Student: The target is a SPOR domain-containing protein from Pseudoxanthomonas.

Target sequence: MRREQKQVFLLHLGSRQSIGPDDLRVIWATACESGDVHVSRRVQQSSVDGTRPCYGLWVRRTFNRVAAEERLRAMLDARGYLFTLTPMPI

Starting nanobody, numbered sequentially: EVQLVESGGGLVQPGGSLTLSCAASGFTLSDYFVAWYRQAPGKKRELVAYIYKNRDRTYMKSVKGRFTISRDNAKNSVYLQMNSLRAEDTAVYYCAALNADTNDFYWGQGTLVTVSS

All structures and binding effects here are computed estimates that only experiments could confirm.

With the nanobody's Leu98 to Tyr, is predicted binding stronger or weaker?

Tutor: Stronger. In CDR3, leucine rests against the target's Val26 and Ala29. Tyrosine keeps both and also reaches Arg25 and Gly35, so its larger ring probably covers this patch better. The binder's Tyr37 also picks up target Arg71. This mutant becomes the working design.

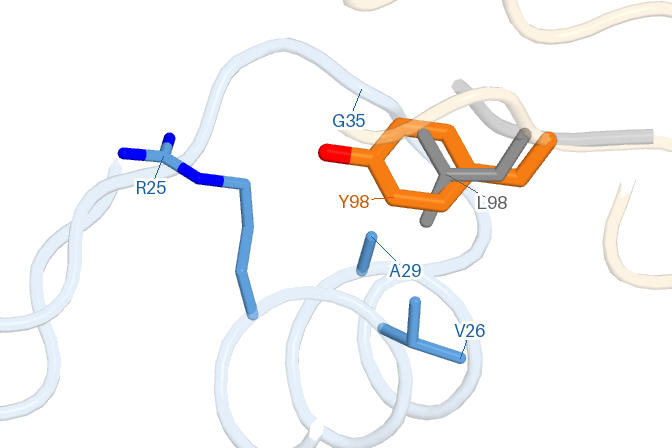
Leu98 to Tyr, with the old side chain gray, the new one orange, and target Arg25, Val26, Ala29 and Gly35 blue. Only one of the repeated predictions is pictured each time, with dashes for its possible hydrogen bonds; the text goes by what most predictions agree on, which may be fewer bonds.

Student: Does Tyr52 to Asp improve predicted binding?

Tutor: No, it makes it worse. This CDR2 tyrosine hydrogen-bonds to target Asp23 and Arg79 and lies against Asp23 and Val26. Aspartate holds no steady contact, perhaps because it is short and shares Asp23's charge. A new hydrogen bond from binder Tyr50 to Arg79 doesn't compensate.

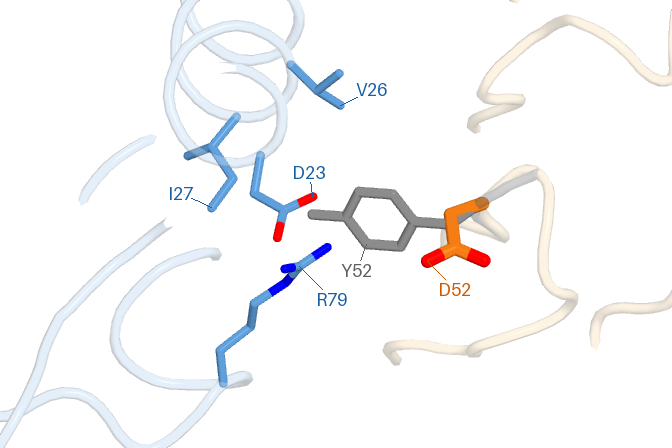
Tyr52 to Asp, with target Asp23, Val26, Ile27 and Arg79.

Student: Is modelled binding gained or reduced with Tyr52 to Leu?

Tutor: Reduced. Leucine cannot make tyrosine's hydrogen bonds and only grazes target Asp23, Val26 and Arg79. Hydrophobic bulk alone seems insufficient in this design, so Tyr52 stays.

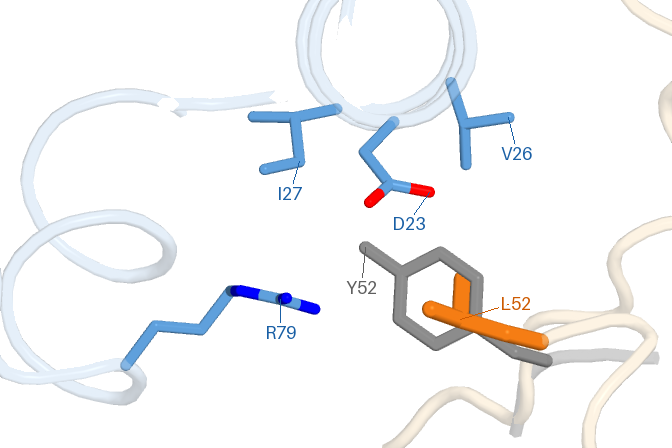
Tyr52 to Leu, with target Asp23, Val26, Ile27 and Arg79.

Student: Should we expect stronger or weaker binding from Ala100 to Ser?

Tutor: Neither; about equal. Both small CDR3 residues merely brush target Asp22, Arg25 and Val26, and the added hydroxyl finds no steady partner. Alanine stays.

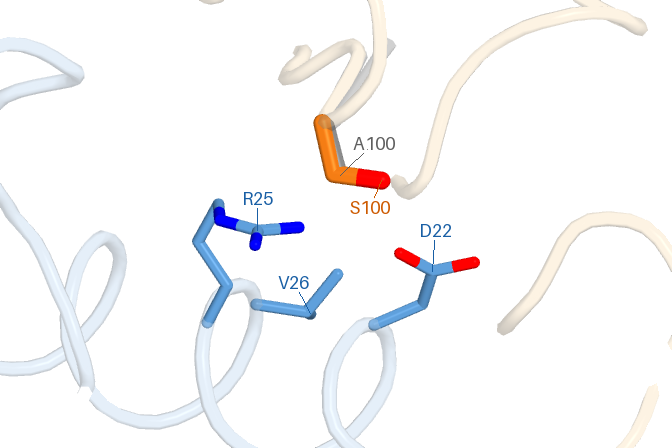
Ala100 to Ser, with target Asp22, Arg25 and Val26.

Student: Does Phe33 to Glu improve computed binding?

Tutor: No, it makes it far worse. This CDR1 ring sits against Val26 and Thr30 on a target helix. The mutant cannot be placed reliably, so its contacts are unknown, but burying a charge on that largely nonpolar patch is plausibly costly.

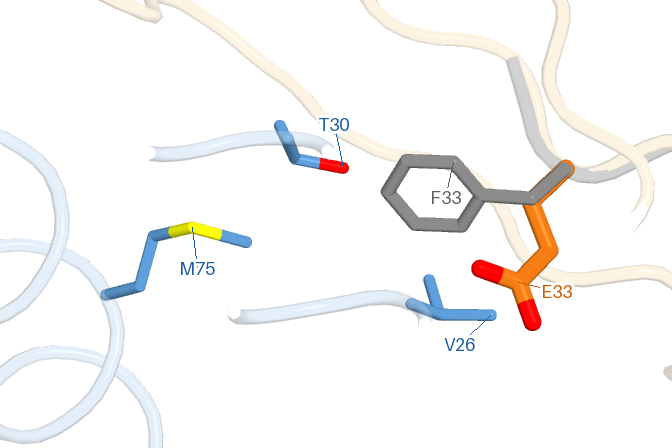
Phe33 to Glu, laid onto the working design's pose, with target Val26, Thr30 and Met75.

Student: Is predicted binding gained or reduced with Asn103 to Leu?

Tutor: Reduced. Either CDR3 residue only skims target Arg25 and Gly35. Binder Lys44 loses touch with target Glu70, but that also happens in the neutral Ser100 mutant, so the contacts don't explain the drop.

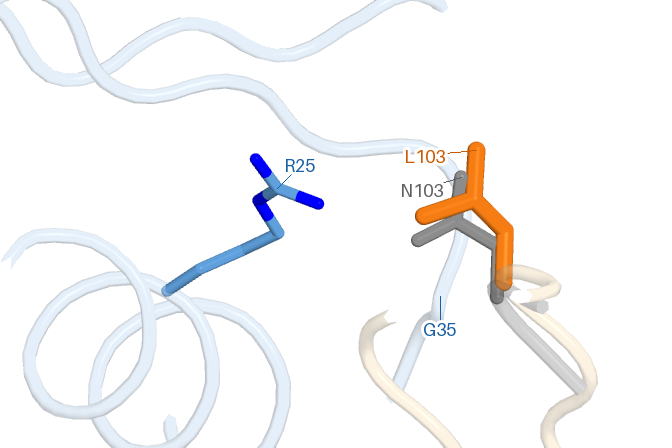
Asn103 to Leu, with target Arg25 and Gly35.

Student: Which word fits the modelled binding of Phe33 to Ala: stronger or weaker?

Tutor: Stronger. Alanine keeps target Val26 and gives up Thr30. Binder Tyr52 gains a hydrogen bond to target Asp23's backbone, and binder Ala100 settles against target Asp22, although contacts with target Glu70 and Arg71 go. A small, uncharged residue may let the neighboring loops sit closer. The working design now carries Ala33 and Tyr98.

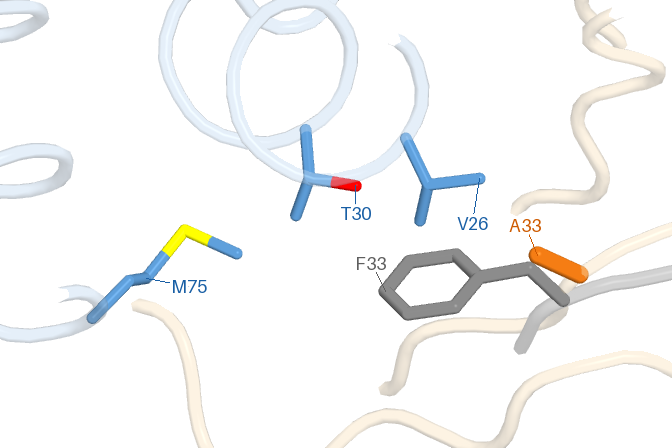
Phe33 to Ala, with target Val26, Thr30 and Met75.

Student: With Ala33 in place, does Tyr52 to Leu improve predicted binding?

Tutor: No, it's roughly neutral. Leucine retains target Val26 but loses Asp23 and Arg79, while binder Tyr50 gains a hydrogen bond to Arg79. That may cushion a mutation that hurts alongside Phe33: its cost depends on its surroundings. Tyr52 stays.

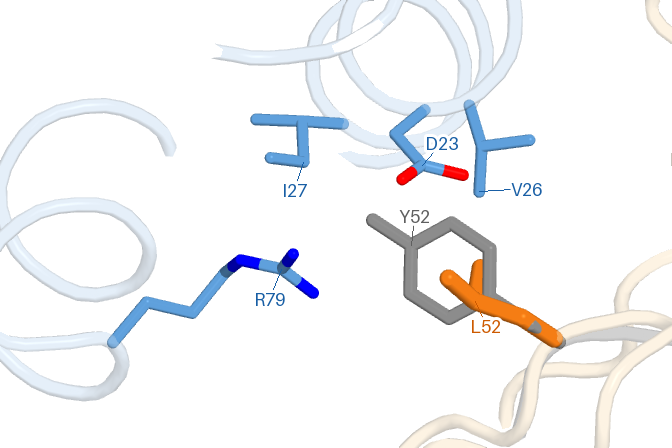
Tyr52 to Leu, with target Asp23, Val26, Ile27 and Arg79.

Student: Is computed binding gained or reduced with Ala100 to Trp?

Tutor: Greatly reduced. Tryptophan keeps alanine's contacts with target Asp22 and Arg25, including the backbone hydrogen bond to Arg25, and adds Val26. Those contacts don't account for the loss. Since serine is tolerated in the earlier design, crowding is a reasonable guess.

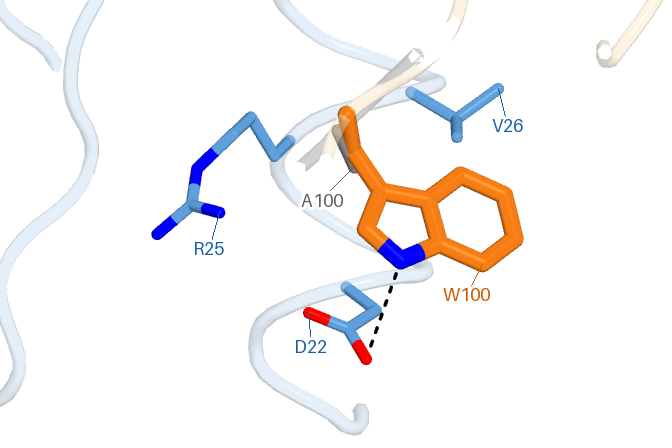
Ala100 to Trp, with target Asp22, Arg25 and Val26.

Student: Is binding predicted to be stronger or weaker with Thr58 to Asp?

Tutor: Neither; about equal. This CDR2 position still touches target Ala78 and Arg79, and its hydrogen bond to Arg79 becomes a salt bridge. Losses elsewhere may offset that, including binder Tyr52's bond to target Asp23's backbone. Threonine stays.

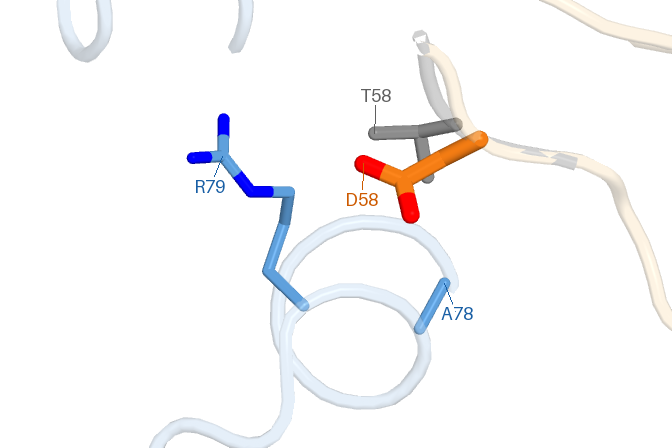
Thr58 to Asp, with target Ala78 and Arg79.

Student: Does Tyr50 to Met improve modelled binding?

Tutor: No, it changes little. In CDR2, tyrosine leans on target Met75, whereas methionine meets target Thr30. Binder Tyr52 and Thr58 also lose some contact. One packing partner may substitute for another, but the mutation isn't kept.

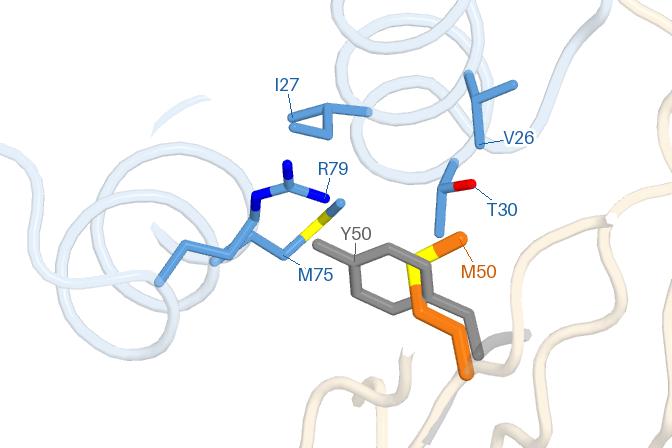
Tyr50 to Met, with target Val26, Ile27, Thr30, Met75 and Arg79.

Student: Is expected binding gained or reduced with Asp101 to Asn?

Tutor: Neither; it's essentially unchanged. This CDR3 aspartate lies near the target's similarly negative Asp22. Asparagine removes the charge and scarcely touches Asp22, suggesting that any repulsion costs little. Asp101 remains.

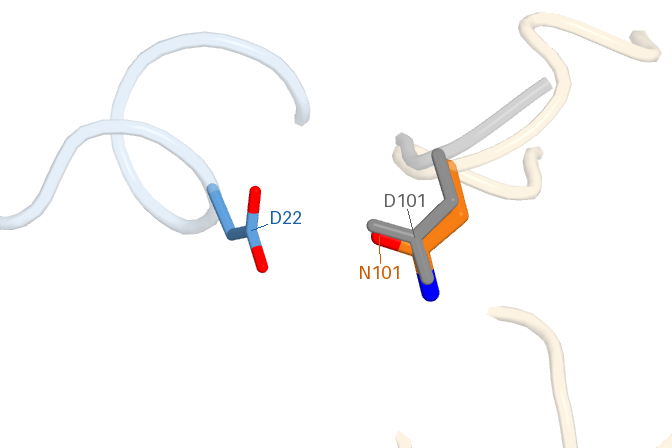
Asp101 to Asn, with target Asp22.

Student: For Thr58 to Lys, is predicted binding stronger or weaker?

Tutor: About equal. Lysine still lies against target Arg79, but loses the hydrogen bond and brings like charges together. With either charge tolerated, this position may be exposed enough for water to screen it. Threonine is retained.

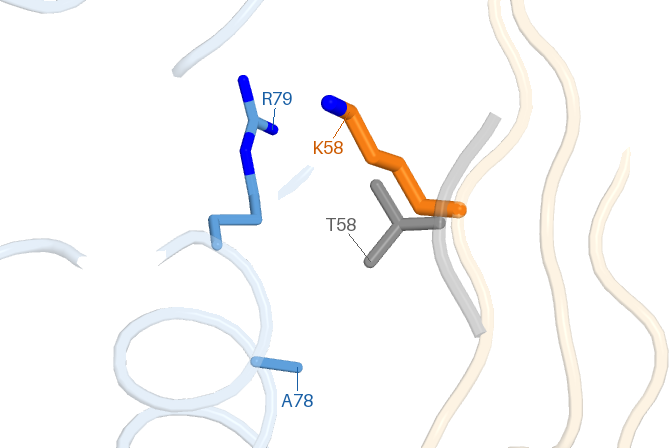
Thr58 to Lys, with target Ala78 and Arg79.

Student: Does Ala35 to Phe improve computed binding?

Tutor: No, it makes it much worse. This CDR1 alanine hardly reaches target Thr30. Phenylalanine presses on Val26 and Thr30, while binder Tyr37 loses target Glu33. The ring may wedge the surfaces apart despite adding contacts of its own.

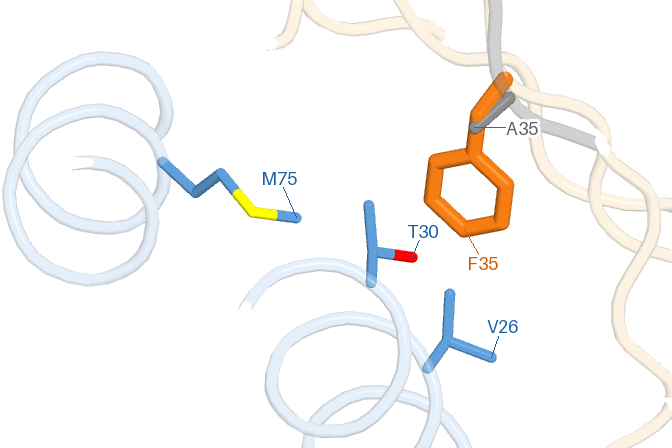
Ala35 to Phe, with target Val26, Thr30 and Met75.

Student: Is modelled binding gained or reduced with Tyr59 to Phe?

Tutor: Neither. Both rings at this CDR2 position just graze target Ala78, so the hydroxyl appears to matter little. Tyrosine stays.

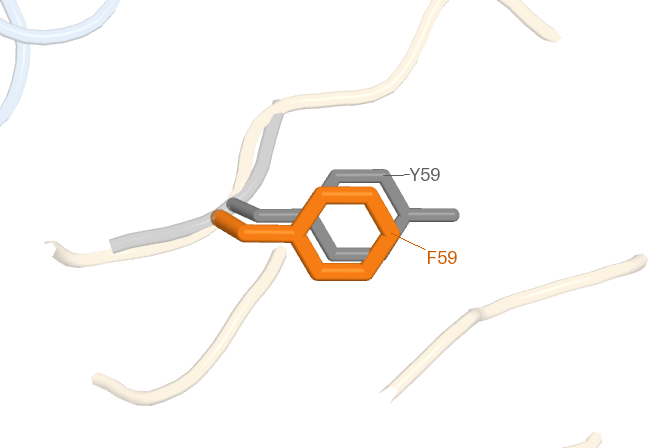
Tyr59 to Phe, with no target residue close enough to draw.

Student: Should we expect stronger or weaker binding from Arg55 to Gly?

Tutor: About the same. Neither residue at this CDR2 position holds a steady target contact here, which probably explains why the side chain is dispensable. The working design keeps arginine.

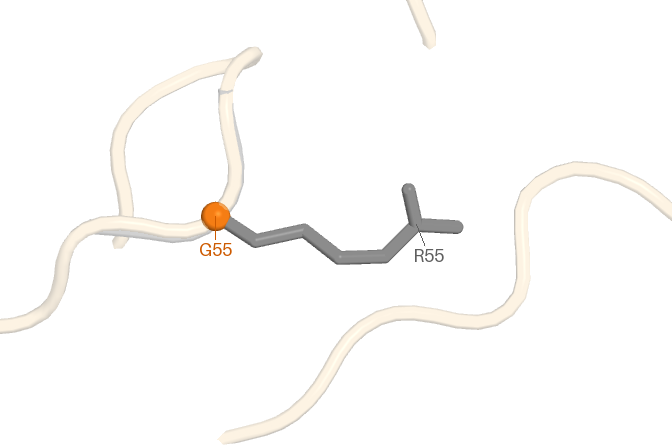
Arg55 to Gly, with no target residue near enough to show.

Student: Does Arg57 to Pro improve predicted binding?

Tutor: Yes. Neither residue steadily touches the target, so the effect looks indirect: proline restricts the backbone and may favor a better-fitting CDR2 shape. Binder Tyr50 gains contact with target Val26 and a hydrogen bond to Arg79. Binder Tyr52 switches its hydrogen bond from target Asp23's backbone to Asp22, and binder Asp101 no longer sits near Asp22. Proline is kept.

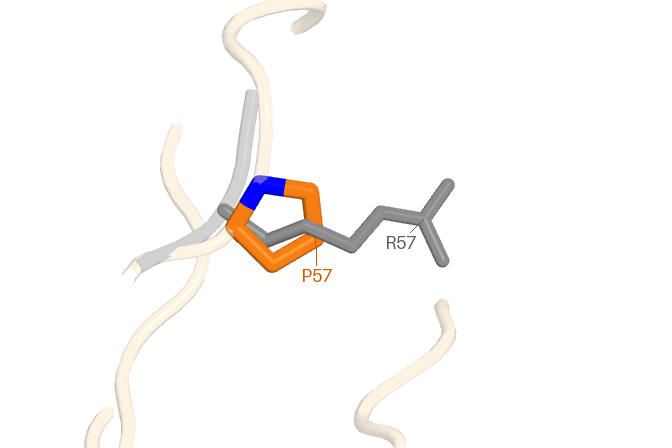
Arg57 to Pro, with no target residue close enough to draw.

Student: Which design comes out best overall?

Tutor: The one combining Leu98 to Tyr, Phe33 to Ala and Arg57 to Pro. Its predicted binding is far better than the starting nanobody's, and its interface is modelled with confidence.

Its sequence: EVQLVESGGGLVQPGGSLTLSCAASGFTLSDYAVAWYRQAPGKKRELVAYIYKNRDPTYMKSVKGRFTISRDNAKNSVYLQMNSLRAEDTAVYYCAAYNADTNDFYWGQGTLVTVSS

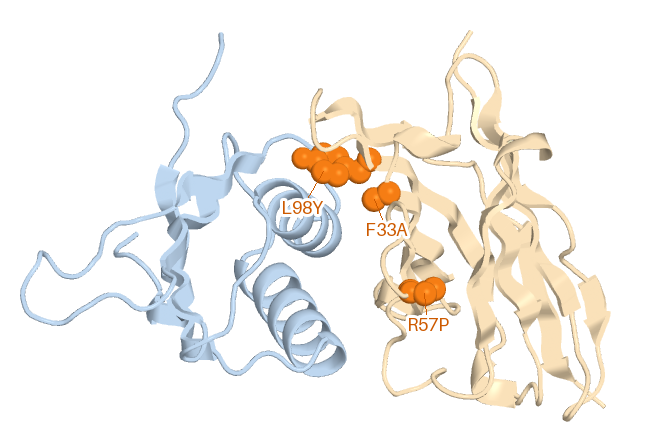
The whole complex, target pale blue and binder pale orange, with binder Ala33, Pro57 and Tyr98 as orange spheres.

Student: What does this target want from a binder?

Tutor: The predictions favor aromatic side chains along the target's stretch from Asp22 to Gly35. Binder Tyr50, Tyr52 and Tyr98 gather around target Val26, with Tyr50 and Tyr52 also supplying hydrogen bonds, though methionine at 50 or leucine at 52 is tolerated alongside Ala33.

Binder Tyr37, Phe105 and Trp107 meet target Glu33, and the binder's hydrophobic Leu47 and Met60 cover target Met75. In the best design, salt bridges join binder Arg45 to target Glu33, and binder Lys53 and Arg55 to target Asp22. Of these binder residues, only Arg55 is mutated, with little effect before Pro57 is present, so their individual worth is uncertain.

The predictions also favor small residues at binder positions 33, 35 and 100, and proline at 57, while charge at 58 or 101 matters little. Above all they disfavor glutamate at 33 and bulky rings at 35 or 100, followed by aspartate at 52 and leucine at 103.